# Designing a minibinder against RsfS

A tryptophan on a β-strand, with tyrosines and aliphatic side chains nearby, marks the site on bacterial ribosomal silencing factor RsfS that this helical minibinder faces. Every structure and effect described here is a prediction, and none rests on a binding measurement.

Target sequence: MNVEEKAKRCAELAGDYKAEQIVLLNVQGLCSYADYFVICSGRSTRQVQGIADHIEQEMKKHGIRPLGVEGLREGHWVLMDYDDVIVHIFYEPIREIYDLEGLWIDAKTEYLSTVQG

Starting binder: MIREVLEELKEVAEELIEETDDPKYKKALYYAHAYLVEAQAKGPSKAIIKEILEYLKKNNLDELLDILVDFIEENEDEEFYKKLAEIAEEVVSQ

Structure prediction before any mutation:
């Protein structure tokens, strides 16, 4: 599975668990530690945790485990490190505060709200 | 441990965010906090710490920068931190 396929798979899995405002950022050449960010929202801290657990469980079926997971206990901002892909799952109000998309404004952006491919 | 200083920097950034009414400074602090969260999750490599140092310097976030630089220098008897100290000196001098 190449990096773009891995990122899209994480985004699809987030959508399966009803994540909102799912965005892929291609940060190749902009970020020194990743190639893609997947950014999405949950409407509650419990949904954020559920999205993260769903992604982890489904990716594990493909033999892909995260190198690290941060923030899962609180469910405010979960970061899942899939090496060249970083998944950010925000409780909705927290996402608006940090505005990671603004930090990486030069990144090529793809929106996956019910999008096919 | 660098993870402990990164946690301290996150806490200081949160305090500064609460204390300031300057929207530009507040936005810079939120982005700094985001870098620190990623460093904790990713594991603090020399590359990500360099990126943090550069961001802090570029945005005049001196309180955070000083804490990180001081920590690096206090630990430069270890090879990892010795290399980081060289990077920090280059960043600060620019």
């Amino acid at each position: 599975m190449n990096v773009e396929e891995k990122a899209k798979r994480c985004a699809e899995l987030a959508g399966d668990y009803k994540a909102e405002q799912i965005v892929l950022l291609n940060v190749q050449g902009l970020c020194s530690y990743a190639d893609y960010f997947v950014i999405c929202s949950g409407r509650s801290t419990r949904q954020v945790q559920g999205i993260a657990d769903h992604i982890e469980q489904e990716m594990k079926k493909h033999g892909i485990r995260p190198l690290g997971v941060e923030g899962l206990r609180e469910g405010h901002w979960v970061l899942m490190d899939y090496d060249d892909v970083i998944v950010h799952i925000f409780y909705e109000p927290i996402r608006e505060i940090y505005d990671l998309e603004g930090l990486w404004i030069d990144a090529k952006t793809e929106y996956l709200s019910t999008v096919q491919g | 441990m660098i993870r402990e200083v990164l946690e301290e920097l996150k806490e200081v950034a949160e305090e500064l965010i609460e204390e300031t009414d300057d929207p530009k400074y507040k936005k810079a602090l939120y982005y700094a906090h985001a870098y620190l969260v990623e460093a904790q999750a990713k594991g603090p490599s020399k590359a990500i710490i360099k990126e943090i140092l550069e961001y802090l310097k570029k945005n005049n976030l001196d309180e955070l920068l000083d804490i990180l630089v001081d920590f690096i220098e206090e630990n430069e008897d270890e090879e990892f931190y010795k290399k980081l100290a060289e990077i920090a000196e280059e960043v600060v001098s620019q």

Each mutant is compared with the parent, the best design up to that point. All mutations are in the binder.

## 1. p.Glu38Met and p.Val92Leu

Glu38, on binder helix 2, hydrogen-bonds to target Tyr33 and His88 and touches Leu79. Val92, on helix 5, has no lasting target contact. What do methionine and leucine, respectively, do here?

Prediction: The modelled interaction gets much stronger, and this mutant becomes the parent. Met38 nestles among target Tyr33, Phe37, His88 and Trp104. Binder Ala34 gains target Tyr98, while binder Lys42 loses its salt bridge to Asp83. This aromatic pocket probably prefers a nonpolar side chain to a charge. Leu92 makes no lasting contact, but neither mutation is tested alone.

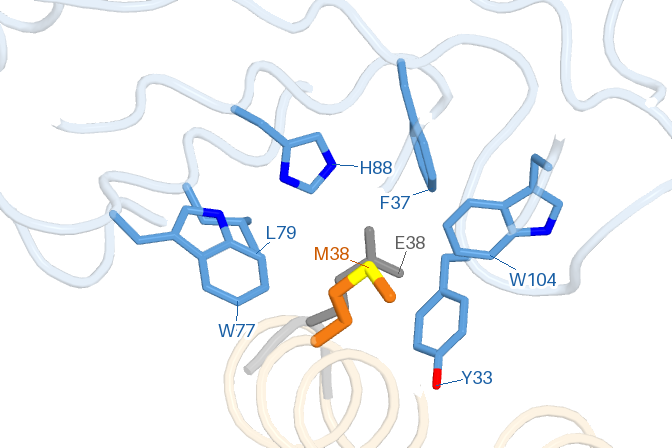
p.Glu38Met, with the old side chain gray, the new one orange, and target residues including Tyr33, Phe37, His88 and Trp104 blue. The close-ups each come from a single predicted structure, whose polar contacts are dashed; only those that persist from model to model count as bonds in the text.

## 2. p.Glu51Gln

Glu51, on helix 3, touches target Cys31 and hydrogen-bonds to the side chain and backbone of Ser32. What happens with a neutral amide?

Prediction: The mutant comes out far behind. Gln51 retains only the side-chain bond, suggesting that a carboxylate grips this target loop better.

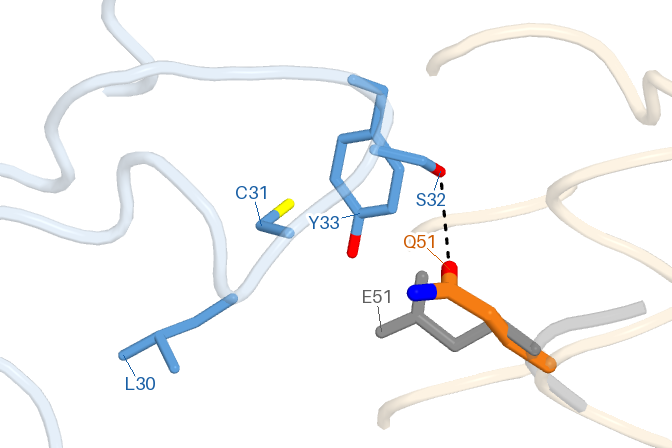
p.Glu51Gln beside target Cys31 and Ser32.

## 3. p.Met38Phe

Met38 contacts target Tyr33, Phe37, His88 and Trp104. How does another ring fare among them?

Prediction: The effect is strongly negative. Phe38 adds target Trp77 and Leu79 but loses Trp104. A rigid ring may fit less well than flexible methionine.

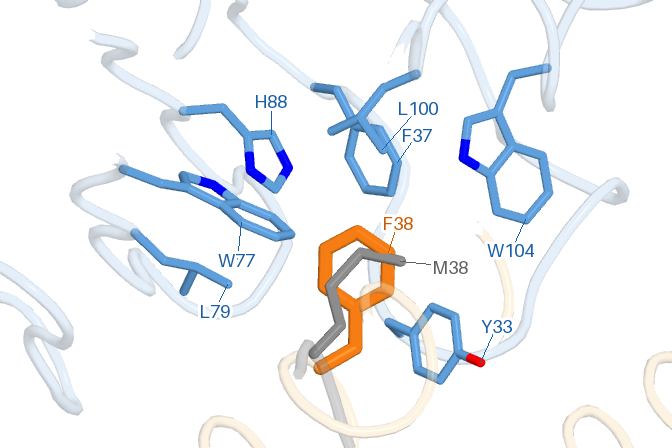
p.Met38Phe amid target Tyr33, Phe37, Trp77, His88 and Trp104.

## 4. p.Val37Met

Val37, on helix 2, rests against target Trp77. What does a longer side chain do?

Prediction: The modelled interaction gets much weaker. Met37 still meets Trp77, and the salt bridge from binder Lys42 to Asp83 returns, but binder Ala34 loses Tyr98. The extra length may disturb the helix's seating.

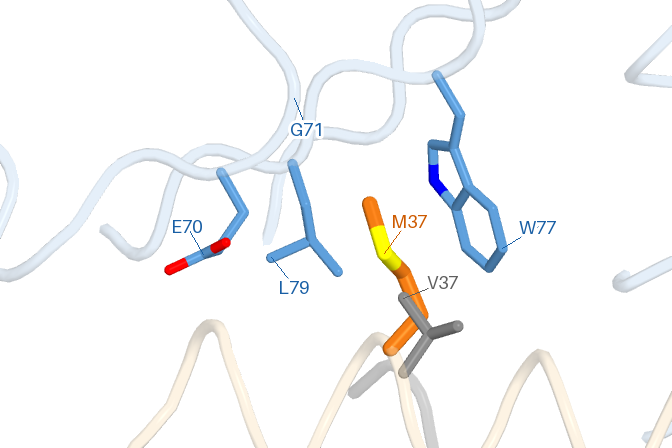
p.Val37Met near target Glu70, Trp77 and Leu79.

## 5. p.Ala41Leu

Ala41, on helix 2, touches target strand residues Glu70 and Leu79. How does added bulk affect it?

Prediction: The mutant comes out ahead and becomes the parent. Leu41 keeps those partners and reaches Asp81 and Ile86, while binder Val37 gains Leu79. Leucine probably fills space that alanine leaves empty.

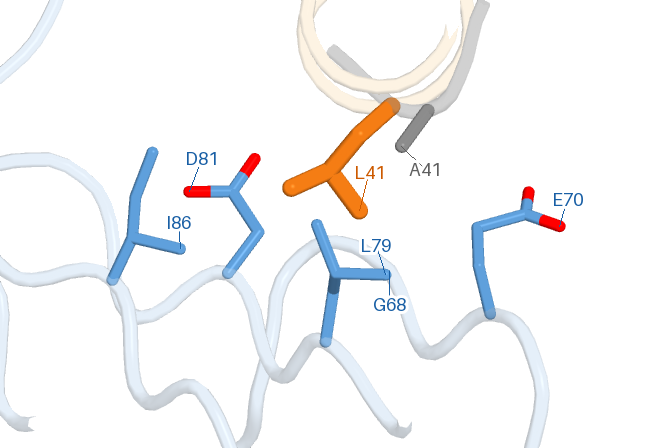
p.Ala41Leu with target Glu70, Leu79, Asp81 and Ile86.

## 6. p.Tyr30Phe and p.Met38Ile

Tyr30, on helix 2, lies against target Ile97 and Tyr98. In this parent, Met38 touches target Tyr33, Leu79 and His88. What follows from removing a hydroxyl at 30 and branching the side chain at 38?

Prediction: The mutant is predicted to bind far more weakly, and the binder shifts. Phe30 keeps its partners, but Ile38 loses Leu79 and binder Leu41 loses Ile86. Isoleucine's shorter reach may be responsible, though the two effects cannot be separated.

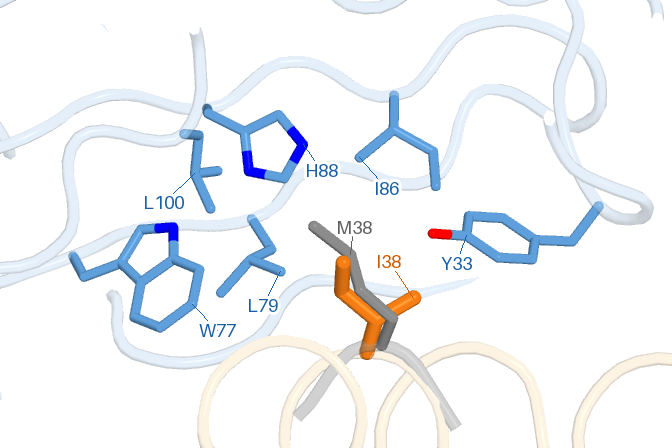
p.Met38Ile with target Tyr33, Leu79, Ile86 and His88.

## 7. p.Lys27His and p.Met38Val

Lys27, on helix 2, forms a salt bridge with target Asp99, while Met38 meets target Tyr33, Leu79 and His88. What if both are shortened?

Prediction: The pair comes out far behind, with the binder repositioned. His27 loses the bridge and only grazes target Ile97, and Val38 keeps just Tyr33. Either loss could contribute.

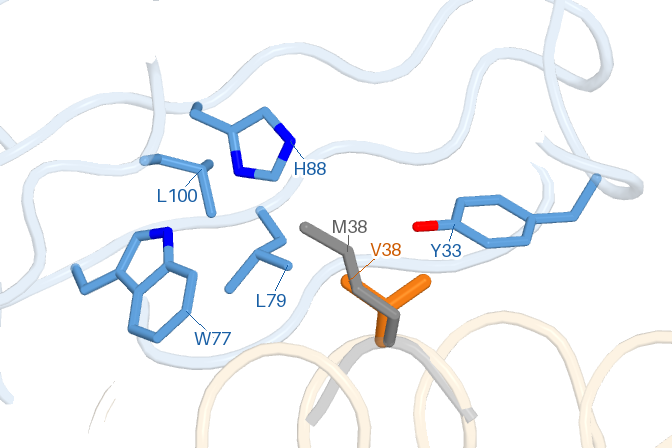
p.Met38Val near target Tyr33, Leu79 and His88.

## 8. p.Glu51Gln

Glu51 still bonds to both the backbone and side chain of target Ser32. How does glutamine fare in the parent carrying Leu41?

Prediction: The effect is again negative, though smaller. The backbone bond disappears as before, supporting the idea that it matters.

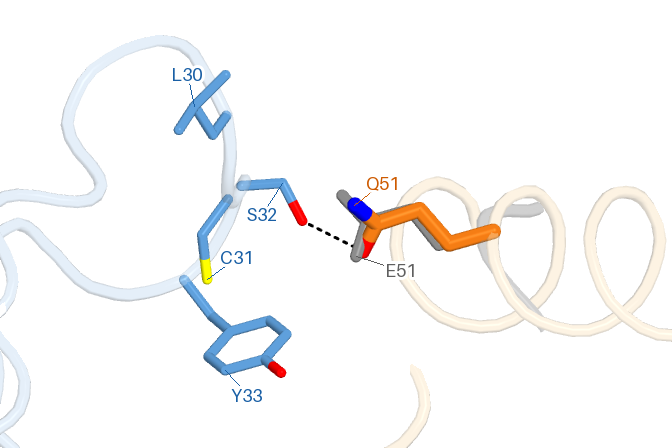
p.Glu51Gln alongside target Cys31, Ser32 and Tyr33.

## 9. p.Tyr30Leu

Tyr30 leans on target helix residues Ile97 and Tyr98. What does an aliphatic replacement do?

Prediction: The modelled interaction gets weaker. Leu30 touches the same residues, so the contacts alone do not explain the result.

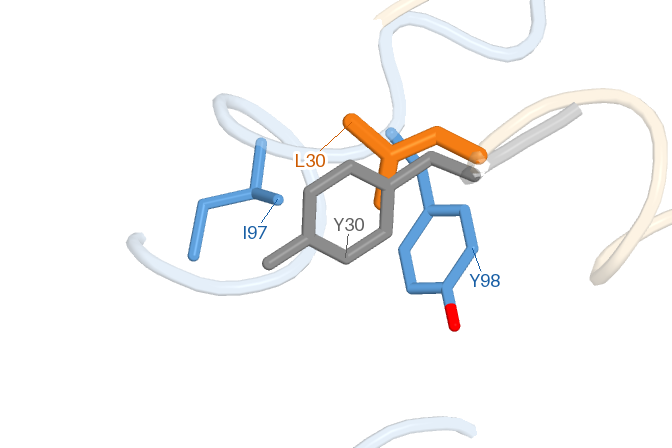
p.Tyr30Leu beside target Ile97 and Tyr98.

## 10. p.Leu41Pro and p.Ile48Asn

Leu41 contacts target Glu70, Leu79, Asp81 and Ile86, and Ile48, on helix 3, touches target Tyr33. What happens with proline and asparagine?

Prediction: The mutant comes out far behind and cannot be placed reliably on the target. Proline may distort helix 2, and polar asparagine may be a poor partner for the tyrosine ring. Neither cause is isolated.

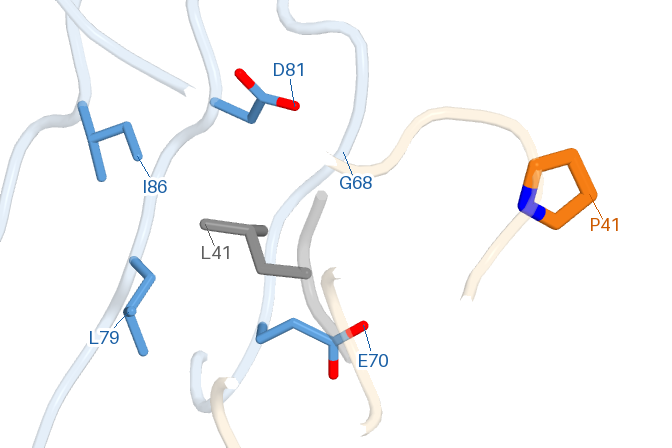
p.Leu41Pro overlaid on the parent's pose, with target Glu70, Leu79, Asp81 and Ile86.

## 11. p.His33Tyr and p.Val37Ile

Binder His33, on helix 2, touches and hydrogen-bonds to target Tyr98. Val37 contacts target Trp77 and Leu79. What does enlarging both do?

Prediction: This mutant is predicted to bind more weakly. The new tyrosine touches Tyr98 without the hydrogen bond, and binder Ala34 loses Tyr98. Ile37 keeps its partners. A poorer fit around Tyr98 is plausible, and either mutation could cause it.

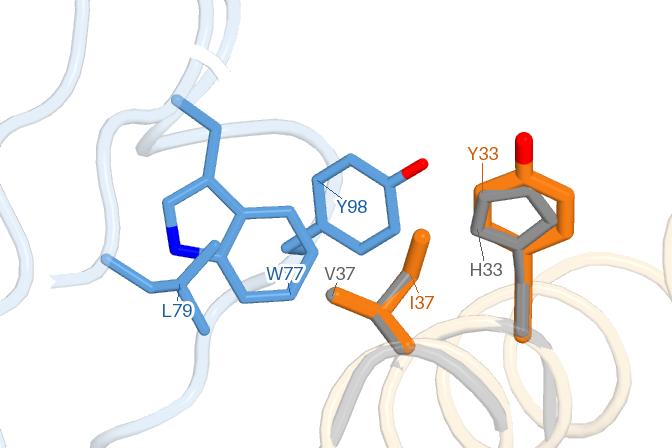
p.His33Tyr and p.Val37Ile with target Trp77, Leu79 and Tyr98.

## 12. p.His33Arg

Binder His33 offers target Tyr98 a compact ring and a hydrogen bond. How does arginine compare?

Prediction: The effect is strongly negative. Arg33 preserves both the contact and the bond, leaving the result unexplained, though its charge or flexibility might carry a cost.

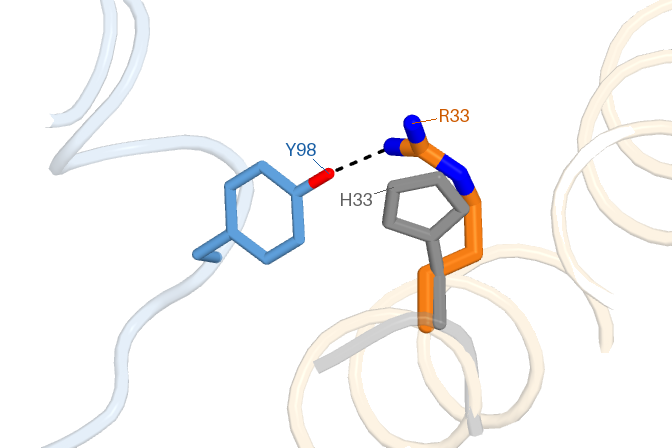
p.His33Arg next to target Tyr98.

## 13. p.Tyr35His

Tyr35, on helix 2, sits against target Leu103. What does a smaller polar ring do?

Prediction: The mutant is predicted to bind more tightly and becomes the parent. His35 trades Leu103 for contact and a hydrogen bond with target Tyr33. Binder Met38, Ile48 and Glu51 also pick up target Trp104, Ser32 and Cys31, respectively. The new bond may settle the binder against the Tyr33 loop.

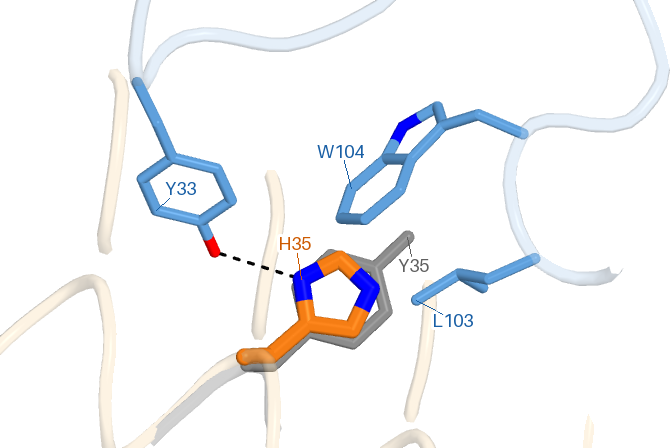
p.Tyr35His with target Tyr33, Leu103 and Trp104.

## 14. p.Met38Trp and p.Glu51Leu

Met38 contacts target Tyr33, Phe37, His88 and Trp104. Glu51 bonds to target Ser32 and touches Cys31 and Tyr33. What do a large ring at 38 and a nonpolar side chain at 51 bring?

Prediction: The modelled interaction gets far weaker. Trp38 contacts only target Tyr33 and Ile86, Leu51 merely brushes Ser32, and binder His33 loses its packing against Tyr98. Tryptophan may be too bulky, and leucine's side chain cannot hydrogen-bond, so both could contribute.

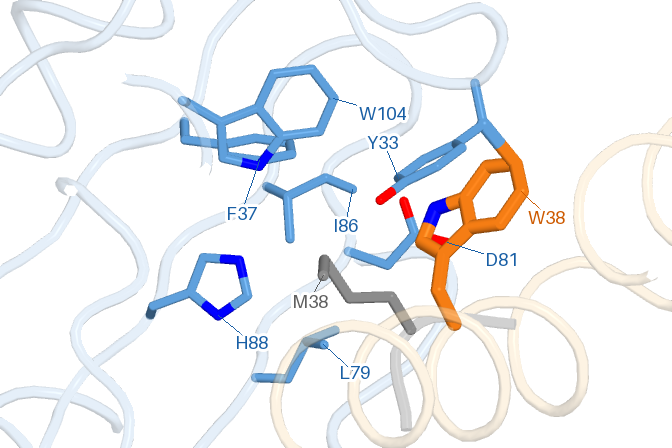
p.Met38Trp amid target Tyr33, Phe37, Ile86, His88 and Trp104.

## 15. p.His35Leu

His35 touches and hydrogen-bonds to target Tyr33. How does leucine fare in its place?

Prediction: It comes out far behind, with no dependable binding geometry. Since both histidine and tyrosine support a defined complex, this position may need a polar ring.

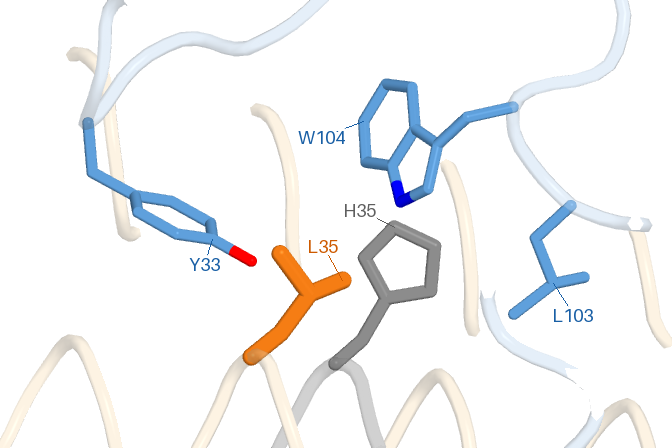
p.His35Leu near target Tyr33, Leu103 and Trp104.

## 16. p.Tyr31Ile and p.Lys42Ile

On helix 2, Tyr31 touches target Asp99 and Leu103, bonding to both backbones and the Asp99 side chain. Lys42 forms a salt bridge with target Asp81, bonds to the Tyr33 and Asp83 backbones, and touches Ile86. What if both become isoleucine?

Prediction: The effect is strongly negative, and the binder's placement becomes uncertain. Losing these polar links is a likely cause, but each mutation's share is unknown.

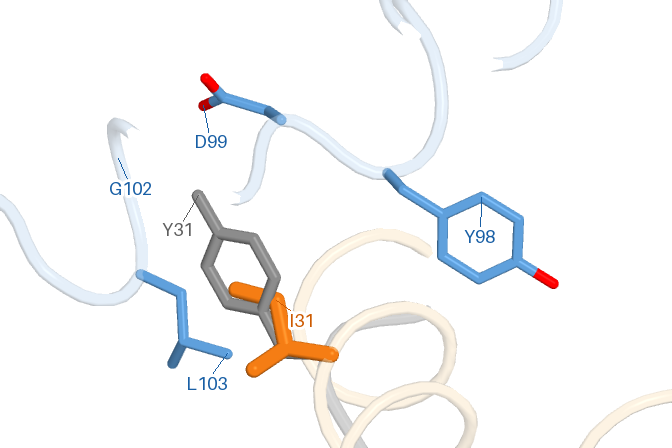
p.Tyr31Ile overlaid on the parent's pose, with target Asp99, Gly102 and Leu103.

## The resulting design

Mutant 13 is the best overall, carrying p.Tyr35His, p.Glu38Met, p.Ala41Leu and p.Val92Leu. It is predicted to bind much more tightly than the starting binder, and its interface is modelled with confidence.

Final binder: MIREVLEELKEVAEELIEETDDPKYKKALYYAHAHLVMAQLKGPSKAIIKEILEYLKKNNLDELLDILVDFIEENEDEEFYKKLAEIAEEVLSQ

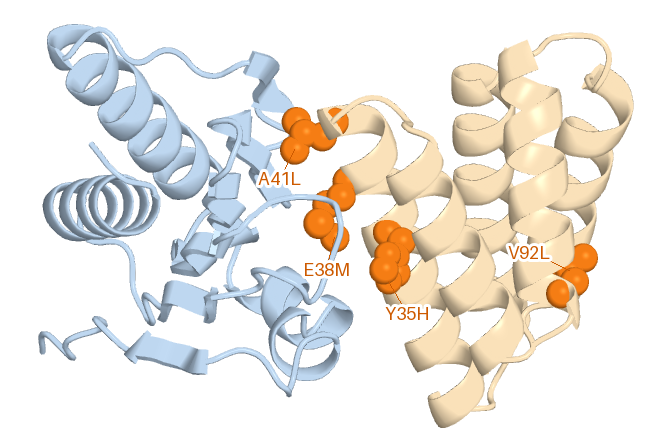
The final complex, with the target pale blue, the binder pale orange and the mutated side chains as orange spheres.

## What RsfS wants from a binder

The predictions favor a helix 2 with a closely fitted nonpolar center: flexible methionine at 38 in the aromatic pocket, leucine at 41 over target Leu79 and Ile86, and compact valine at 37 against Trp77.

Around that center, they favor tyrosine at 30 and histidine at 33 against target Tyr98, histidine at 35 bonding to target Tyr33, and glutamate at 51, on helix 3, gripping Ser32. Binder Lys27, Tyr31 and Lys42 supply polar links to target aspartates, and Ile48 covers target Tyr33. These four appear worth keeping, although they are changed only in paired mutations.

The predictions argue against rings at 38, methionine at 37, arginine at 33, leucine at 30 or 35, and loss of the carboxylate at 51. Paired mutations also caution against β-branching at 38 and proline at 41. Touching the same target residues, or even more of them, does not ensure a stronger modelled interaction.